# Nanobody swaps against a cyclin-like domain-containing protein

The target is a cyclin-like domain-containing protein from Candidatus Lokiarchaeota archaeon.

Target sequence: MIKLNSELLELLPQYVKKLGISREIEGFTKKILVAYLKKANVSGKNPNGVCAGALYLALKLHNKKISQRKIAKAAGVTEVTLRARYKELIEEIDFF

Starting nanobody, numbered sequentially along its chain: QVQLQESGGGLVQAGGSLRLSCAASGSSSLIFWRGWYRQAPGKEREFVAAITKYGITDYADSVKGRFTISRDNAKNTVYLQMNSLKPEDTAVYYCAVDDWKNPFETYWGQGTQVTVSS

Folding the sequences together gives this model.
Amino acid sequence: MIKLNSELLELLPQYVKKLGISREIEGFTKKILVAYLKKANVSGKNPNGVCAGALYLALKLHNKKISQRKIAKAAGVTEVTLRARYKELIEEIDFF
Amino acid sequence: QVQLQESGGGLVQAGGSLRLSCAASGSSSLIFWRGWYRQAPGKEREFVAAITKYGITDYADSVKGRFTISRDNAKNTVYLQMNSLKPEDTAVYYCAVDDWKNPFETYWGQGTQVTVSS
């Protein structure tokens, strides 16, 4: 059990509200976060960055336009951090 | 560069089924699959289905329960099984990948037409 899991799941609704994210996207983001945290070691990482990266991935997969800047601002992280967390997430993703 | 070839589209009556395939080939050895998307006349390209690492799938609400995404790693191919087709599913269907070297850029196939008649 990872304490970070509960922190991420509490943060996501706040971003949903700030960014106007649909229930479909929020749901998929949760699926991504749960799966990623079972495999990845996120110790020492800012939970806001991990959540922001997962949200960006979910939005991209759903072909939704939202700027990296807006997501990063809502999460209180830099765009650099957002992009790094996103790349880590997609390295675990296989869309065959 | 990577090349995507969609196939399996065609004309089918409502209630029917089609299976789409998307095969990837080309010089890049690594890609990240996104999934399937579609664009009906006069509409924006919309999400249909994705499959992530760990076997997690997601579907647009409009196709949930009717469409199934799957993959064959040995063939570097992703599939979309479309059942209980409706006229509203009429669209050009695209598969898409991201380049692992620049995962912020998306490469699209040329698309395959699916037409569902009443």
């Amino acid at each position: 059990m990872i304490k970070l899991n509960s922190e991420l799941l509490e943060l996501l609704p706040q971003y949903v509200k700030k960014l106007g994210i649909s229930r479909e996207i929020e749901g998929f983001t949760k699926k991504i976060l749960v799966a990623y945290l079972k495999k990845a070691n996120v110790s020492g990482k800012n939970p806001n960055g991990v959540c922001a990266g997962a949200l960006y991935l979910a939005l991209k997969l759903h072909n939704k336009k939202i700027s990296q800047r807006k997501i990063a601002k809502a999460a209180g992280v830099t765009e650099v951090t957002l992009r790094a967390r996103y790349k880590e997430l997609i390295e675990e993703i296989d869309f065959f | 560069q990577v090349q995507l070839q969609e196939s399996g589209g065609g004309l089918v009556q409502a209630g029917g089924s089609l299976r789409l395939s998307c095969a990837a080939s080309g010089s890049s050895s690594l890609i990240f699959w996104r999934g399937w998307y579609r664009q009906a006349p006069g509409k924006e390209r919309e999400f249909v289905a994705a499959i992530t690492k760990y076997g997690i799938t997601d579907y647009a609400d409009s196709v949930k329960g009717r469409f199934t995404i799957s993959r064959d790693n040995a063939k570097n191919t992703v599939y979309l099984q479309m059942n209980s087709l409706k006229p509203e599913d009429t669209a050009v269907y695209y598969c898409a990948v991201d380049d692992w070297k620049n995962p912020f850029e998306t490469y699209w196939g040329q698309g395959t037409q699916v037409t569902v008649s009443s």

All structures and binding effects described here were computed, and none was measured.

## Tyr54Ser/Asp58Lys

In the nanobody's CDR2, Tyr54 rested against target Lys39 and Glu92, while Asp58 touched target Phe28, formed a salt bridge with Lys31 and hydrogen-bonded to His62. The swaps were predicted to diminish binding sharply, so the starting design remained the current lead. No reliable pose emerged. A lysine facing Lys31 may have been repelled, though neither swap was tested alone.

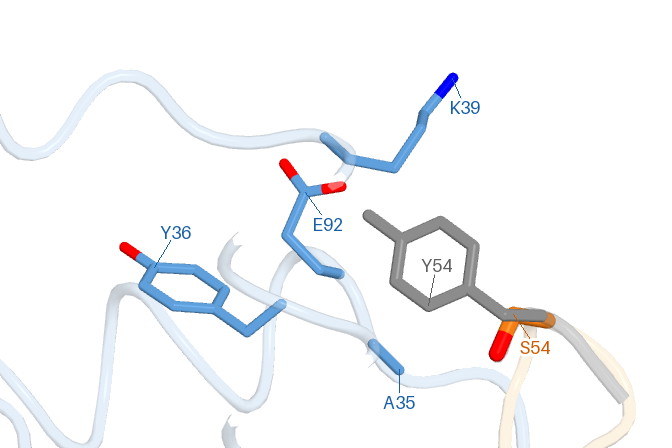
Tyr54Ser overlaid on the earlier pose near target Lys39 and Glu92, with the old side chain gray, the new one orange and target residues blue. The close-ups each come from a single predicted structure, whose polar contacts are dashed; the discussion ignores those that don't recur across predictions.

## Ala50Leu/Asp98Gln

CDR2's Ala50 touched target Phe95, and CDR3's Asp98 made a salt bridge to target Lys60 and a hydrogen bond to Tyr86. Expected affinity was essentially unchanged, and the pair was not kept. Leu50 met target Phe28 and Leu61, while Gln98 retained only the Tyr86 bond. Either the salt bridge was dispensable or new contacts offset its loss.

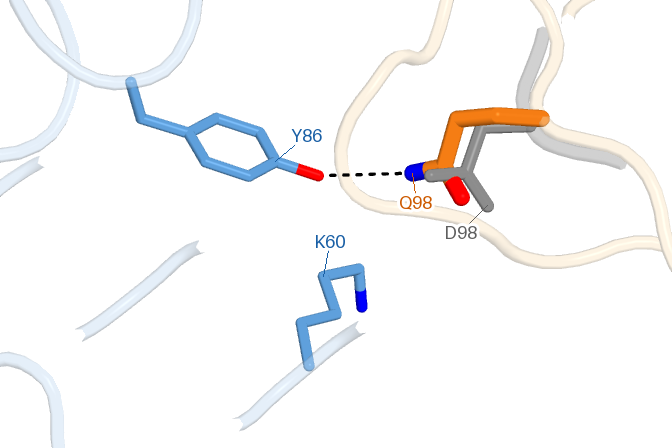
Asp98Gln with target Lys60 and Tyr86.

## Thr106Phe

Thr106 in CDR3 hydrogen-bonded to target Lys60. With phenylalanine there, the modelled interaction got weaker, and the lead stood. The ring lay against Lys60, and nanobody Arg34 lost touch with that lysine. Removing a polar partner from a charged side chain was a plausible cost.

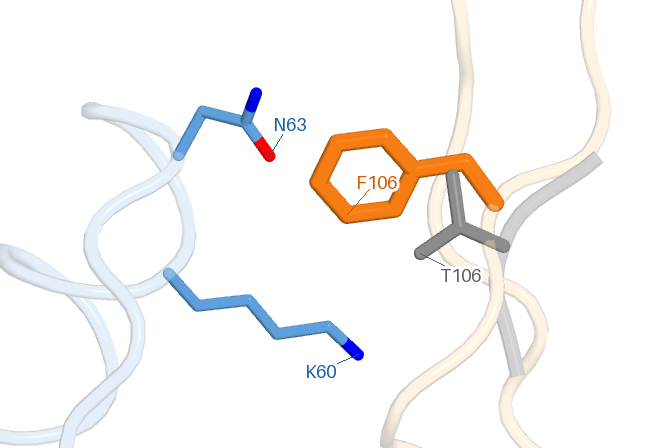
Thr106Phe with target Lys60 and Asn63.

## Tyr54Gly

This trial changed only Tyr54, the CDR2 residue lying against target Lys39 and Glu92. The swap was predicted to boost binding, and the variant became the current lead. Gly54 merely grazed target Ile93, Asp94 and Phe96, but nanobody Ile56 now reached target Phe28 and Ile93. Glycine's small size and backbone freedom probably let the loop settle against this hydrophobic surface.

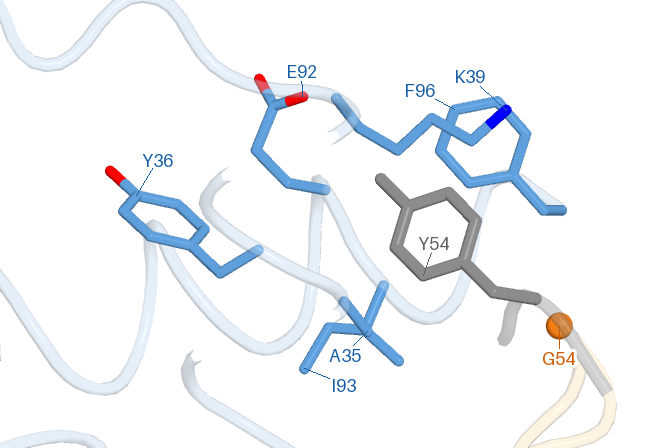
Tyr54Gly with target Lys39, Glu92, Ile93 and Phe96.

## Lys53Pro/Asp58Tyr

CDR2's Lys53 lay against target Asp94 and bonded to it through its backbone, while Asp58 still engaged target Phe28, Lys31 and His62. The variant was far inferior by the score and was dropped. It had no dependable pose. Proline restricts the backbone and cannot donate a backbone hydrogen bond, and tyrosine replaces a charge with bulk, so either could have been responsible.

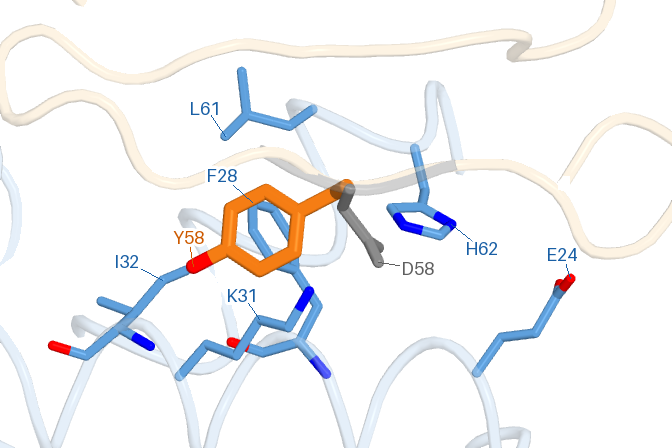
Asp58Tyr overlaid on the earlier pose near target Phe28, Lys31 and His62.

## Arg34Ile/Gly54Leu

Arg34 in CDR1 touched target Lys60 and Leu61, hydrogen-bonding to the Lys60 backbone and to Asn63. Gly54 skimmed target Ile93, Asp94 and Phe96. Together the swaps were expected to reduce affinity greatly, and neither was retained. Ile34 met target Phe96, Leu54 met Lys39 and Ile93, and nanobody Ile56 left Phe28 and Ile93. A side chain at 54 may have undone the loop's closer fit, although Arg34's hydrogen bonds vanished too.

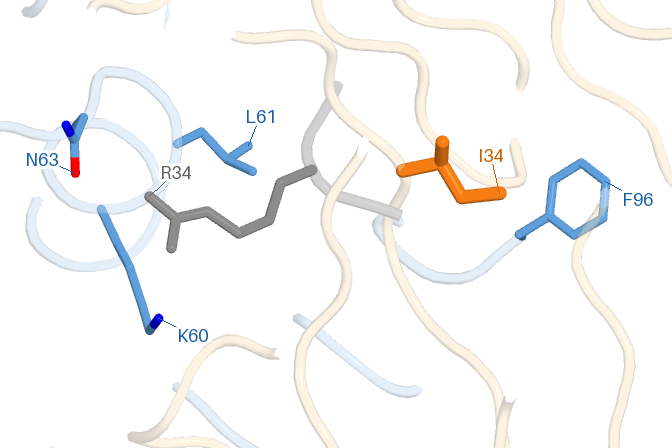
Arg34Ile with target Lys60, Leu61, Asn63 and Phe96.

## Phe32Tyr

CDR1's Phe32 sat against target Leu57, Ile90 and Asp94. Adding a hydroxyl left predicted binding about the same, so the lead kept phenylalanine. Tyr32 held Ile90 and Asp94 but not Leu57, suggesting that either ring could serve here.

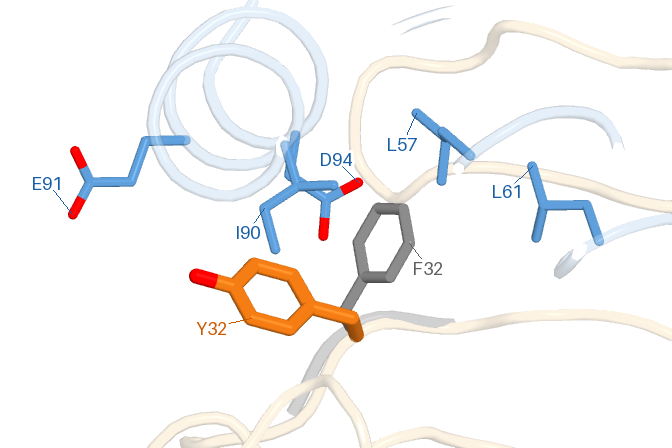
Phe32Tyr with target Leu57, Ile90 and Asp94.

## Ile56Val

Ile56 in CDR2 nestled against target Phe28, Ala35 and Ile93. The modelled interaction got much weaker with valine, which was discarded. Val56 touched only target Phe95, and nanobody Lys53 lost its backbone bond to target Asp94. The shorter side chain may have been unable to span the patch, letting the loop shift.

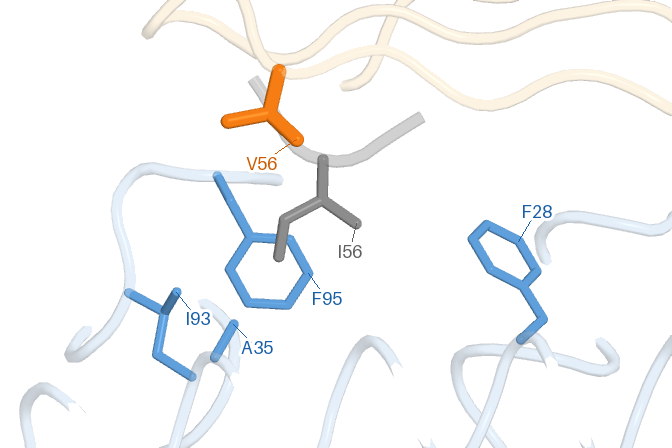
Ile56Val with target Phe28, Ala35, Ile93 and Phe95.

## Phe104Leu

CDR3's Phe104 contacted target Tyr56, Arg83, Tyr86 and Lys87. Leucine was predicted to diminish binding and was not adopted. It reached only Tyr56. A broad ring probably suited this site because it could lie against both tyrosines and the long stems of the basic residues.

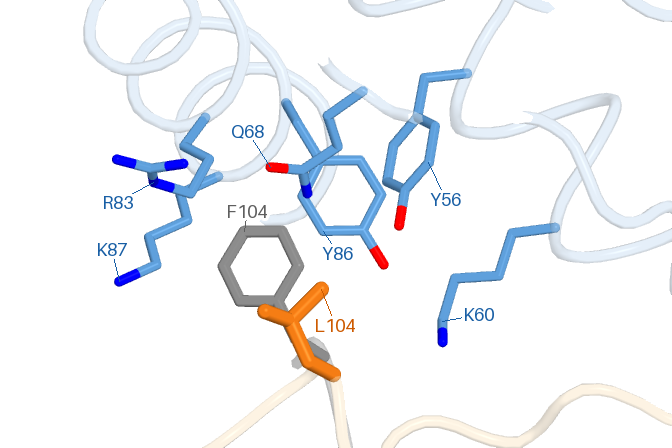
Phe104Leu with target Tyr56, Arg83, Tyr86 and Lys87.

## Ile31Trp/Asp98Asn

Ile31 in CDR1 only brushed target Asp94, while Asp98 in CDR3 paired with target Lys60. This variant was inferior by the score, leaving the lead unchanged. Trp31 scarcely reached target Phe96, and Asn98 had no lasting partner. Since the earlier Gln98 variant had lost the same salt bridge without a net penalty, the missing charge may not explain this result.

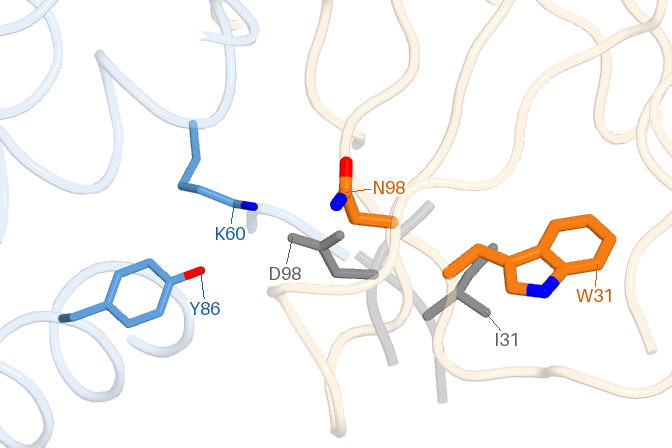
Asp98Asn/Ile31Trp with target Lys60 and Tyr86.

## Lys53Arg/Asp58Thr

In CDR2, Lys53 contacted target Asp94, and Asp58 engaged target Phe28, Lys31 and His62. The pair was expected to reduce affinity and was set aside. Arg53 gained a salt bridge to Asp94 and a hydrogen bond to the target's Phe96 backbone, while Thr58 kept only Phe28. The polar bonds lost at 58 may have outweighed those gained at 53.

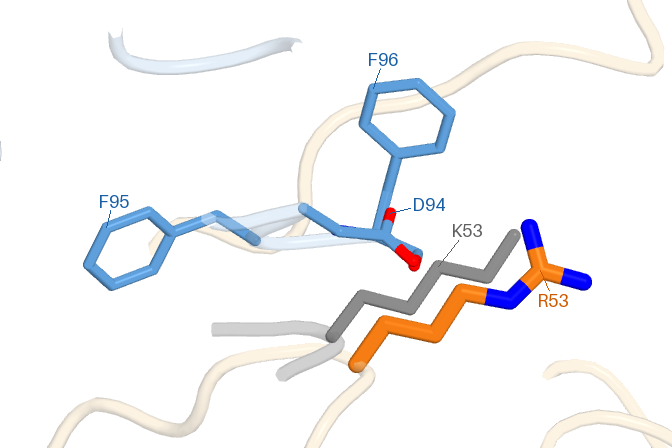
Lys53Arg with target Asp94, Phe95 and Phe96.

## Ile56Trp

Here CDR2's Ile56, which touched target Phe28, Ala35 and Ile93, was enlarged. The modelled interaction got weaker, so isoleucine stayed. Trp56 contacted only target Lys31, and nanobody Lys53 and Thr57 lost their backbone bonds to the target. The indole was probably too bulky for the patch.

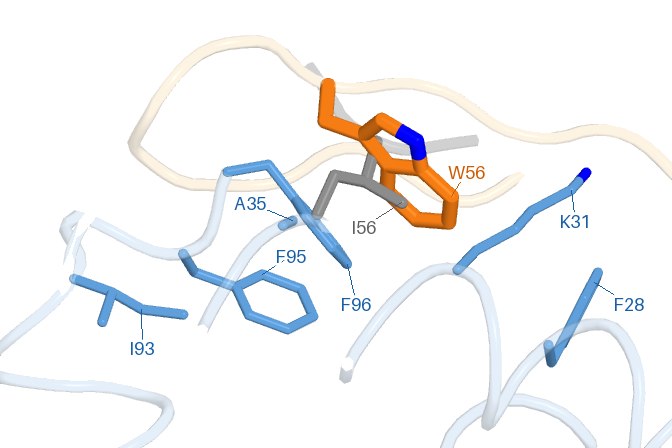
Ile56Trp with target Phe28, Lys31, Ala35 and Ile93.

## Thr52Leu/Trp100Arg

CDR2's Thr52 touched target Ile93, and CDR3's Trp100 leaned on target Glu91. The swaps were expected to enhance affinity, and both entered the current lead. Leu52 reached target Ile32 and Leu61, whereas Arg100 hardly touched Glu91. Nanobody Asp58 lost its salt bridge to target Lys31, so that bond was apparently not essential. Better hydrophobic burial at 52 was a plausible reason for the gain, but neither swap was isolated.

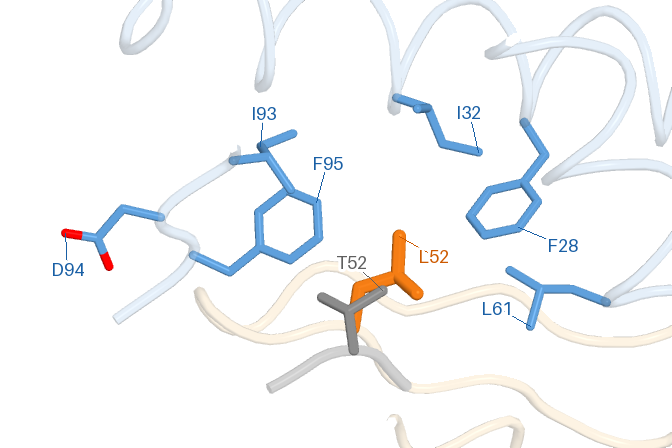
Thr52Leu with target Ile32, Leu61 and Ile93.

## Leu52Glu

CDR2's new Leu52 lay against target Ile32 and Leu61. Glutamate was predicted to diminish binding greatly, and leucine remained. Glu52 left both partners, forming a salt bridge with target Lys39 and touching Phe95. That ion pair likely could not compensate for vacating a hydrophobic site, where a charge would be costly to bury.

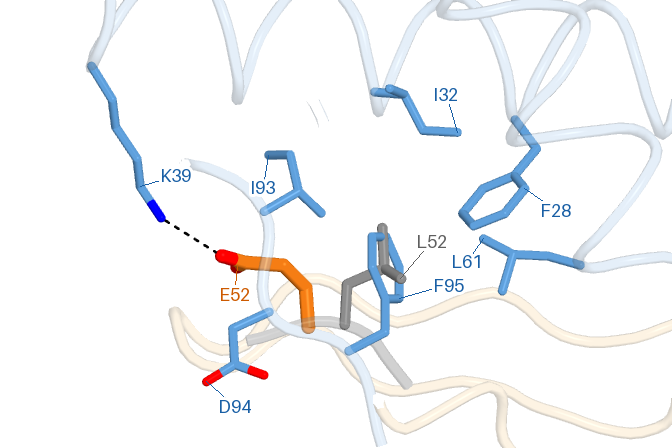
Leu52Glu with target Ile32, Lys39, Leu61 and Phe95.

## Lys53Ile/Pro103Met

CDR2's Lys53 now rested on target Phe95 and Phe96. CDR3's Pro103 touched target Tyr86, Lys87 and Ile90, with a backbone bond to Tyr86. By the score the variant was inferior, and it was not carried forward. Ile53 met target Ile93 and Asp94, while Met103 kept proline's contacts and added Glu91. These contacts did not explain the decline, though losing proline's rigidity or lysine's charge might.

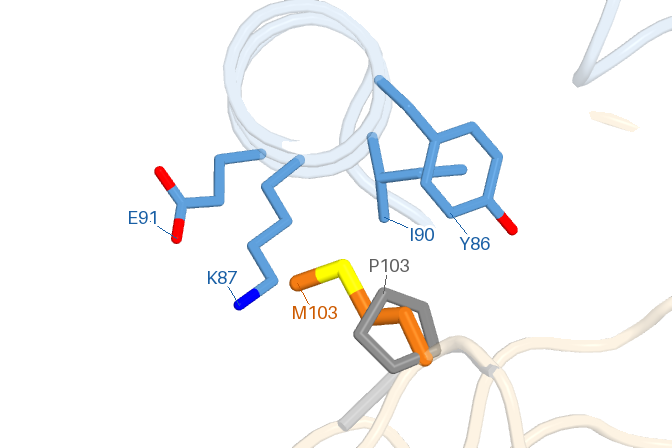
Pro103Met with target Tyr86, Lys87, Ile90 and Glu91.

## Ile56Leu/Glu105Gly

By now CDR2's Ile56 touched only target Ala35, and CDR3's Glu105 had no stable target contact. The modelled interaction got stronger, and this variant became the current lead. Leu56 contacted target Phe28, Lys31, Ile32 and Phe96 and made a backbone hydrogen bond with Phe96, while Gly105 only grazed Lys60. Nanobody Arg34 lost its contacts with Lys60. Leucine's branching may have fitted the patch better, but glycine could also have helped by relaxing CDR3.

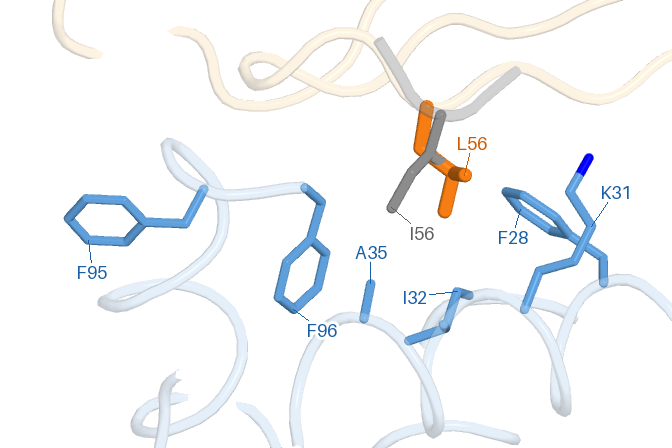
Ile56Leu with target Phe28, Lys31, Ile32 and Phe96.

## The resulting design

The overall best design carried Thr52Leu/Tyr54Gly/Ile56Leu/Trp100Arg/Glu105Gly. It was far superior to the start by the score, and its interface was predicted with confidence.

Final sequence: QVQLQESGGGLVQAGGSLRLSCAASGSSSLIFWRGWYRQAPGKEREFVAAILKGGLTDYADSVKGRFTISRDNAKNTVYLQMNSLKPEDTAVYYCAVDDRKNPFGTYWGQGTQVTVSS

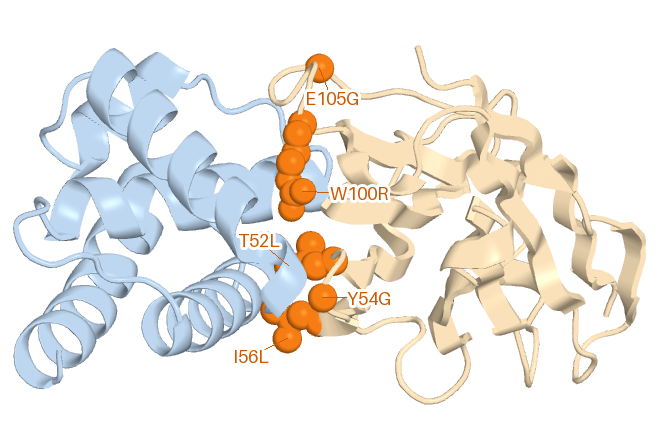
The whole final complex, with the target pale blue, the nanobody pale orange and side chains that differ from the start as orange spheres.

## What this target wants

The predictions favored medium-sized aliphatic side chains in CDR2 against the target's Phe28, Ile32, Leu61, Ile93 and Phe96. Leucines at nanobody positions 52 and 56 covered this patch, although each arrived with a second swap. Glycine at 54 was the only swap to help on its own, and in the final model Gly54, Gly55 and Leu56 made backbone hydrogen bonds to the target's C-terminal end.

Elsewhere, the models favored phenylalanine at nanobody position 104 against target Tyr56, Arg83, Tyr86 and Lys87, and accepted either phenylalanine or tyrosine at 32 near target Ile90. Framework Tyr37 and Phe47 covered target Leu61 throughout the start and final models. Polar contacts completed the final interface: nanobody Asp98 and Thr106 met target Lys60, Lys53 and Arg100 paired with target Asp94, and Asp58 bonded to target His62.

The predictions argued against glutamate at nanobody position 52, valine or tryptophan at 56, leucine at 104 and phenylalanine at 106. Every variant that replaced Lys53 or Asp58 also fared worse, though always with another swap present. Overall, a close hydrophobic fit appeared to matter more for predicted binding than an added salt bridge.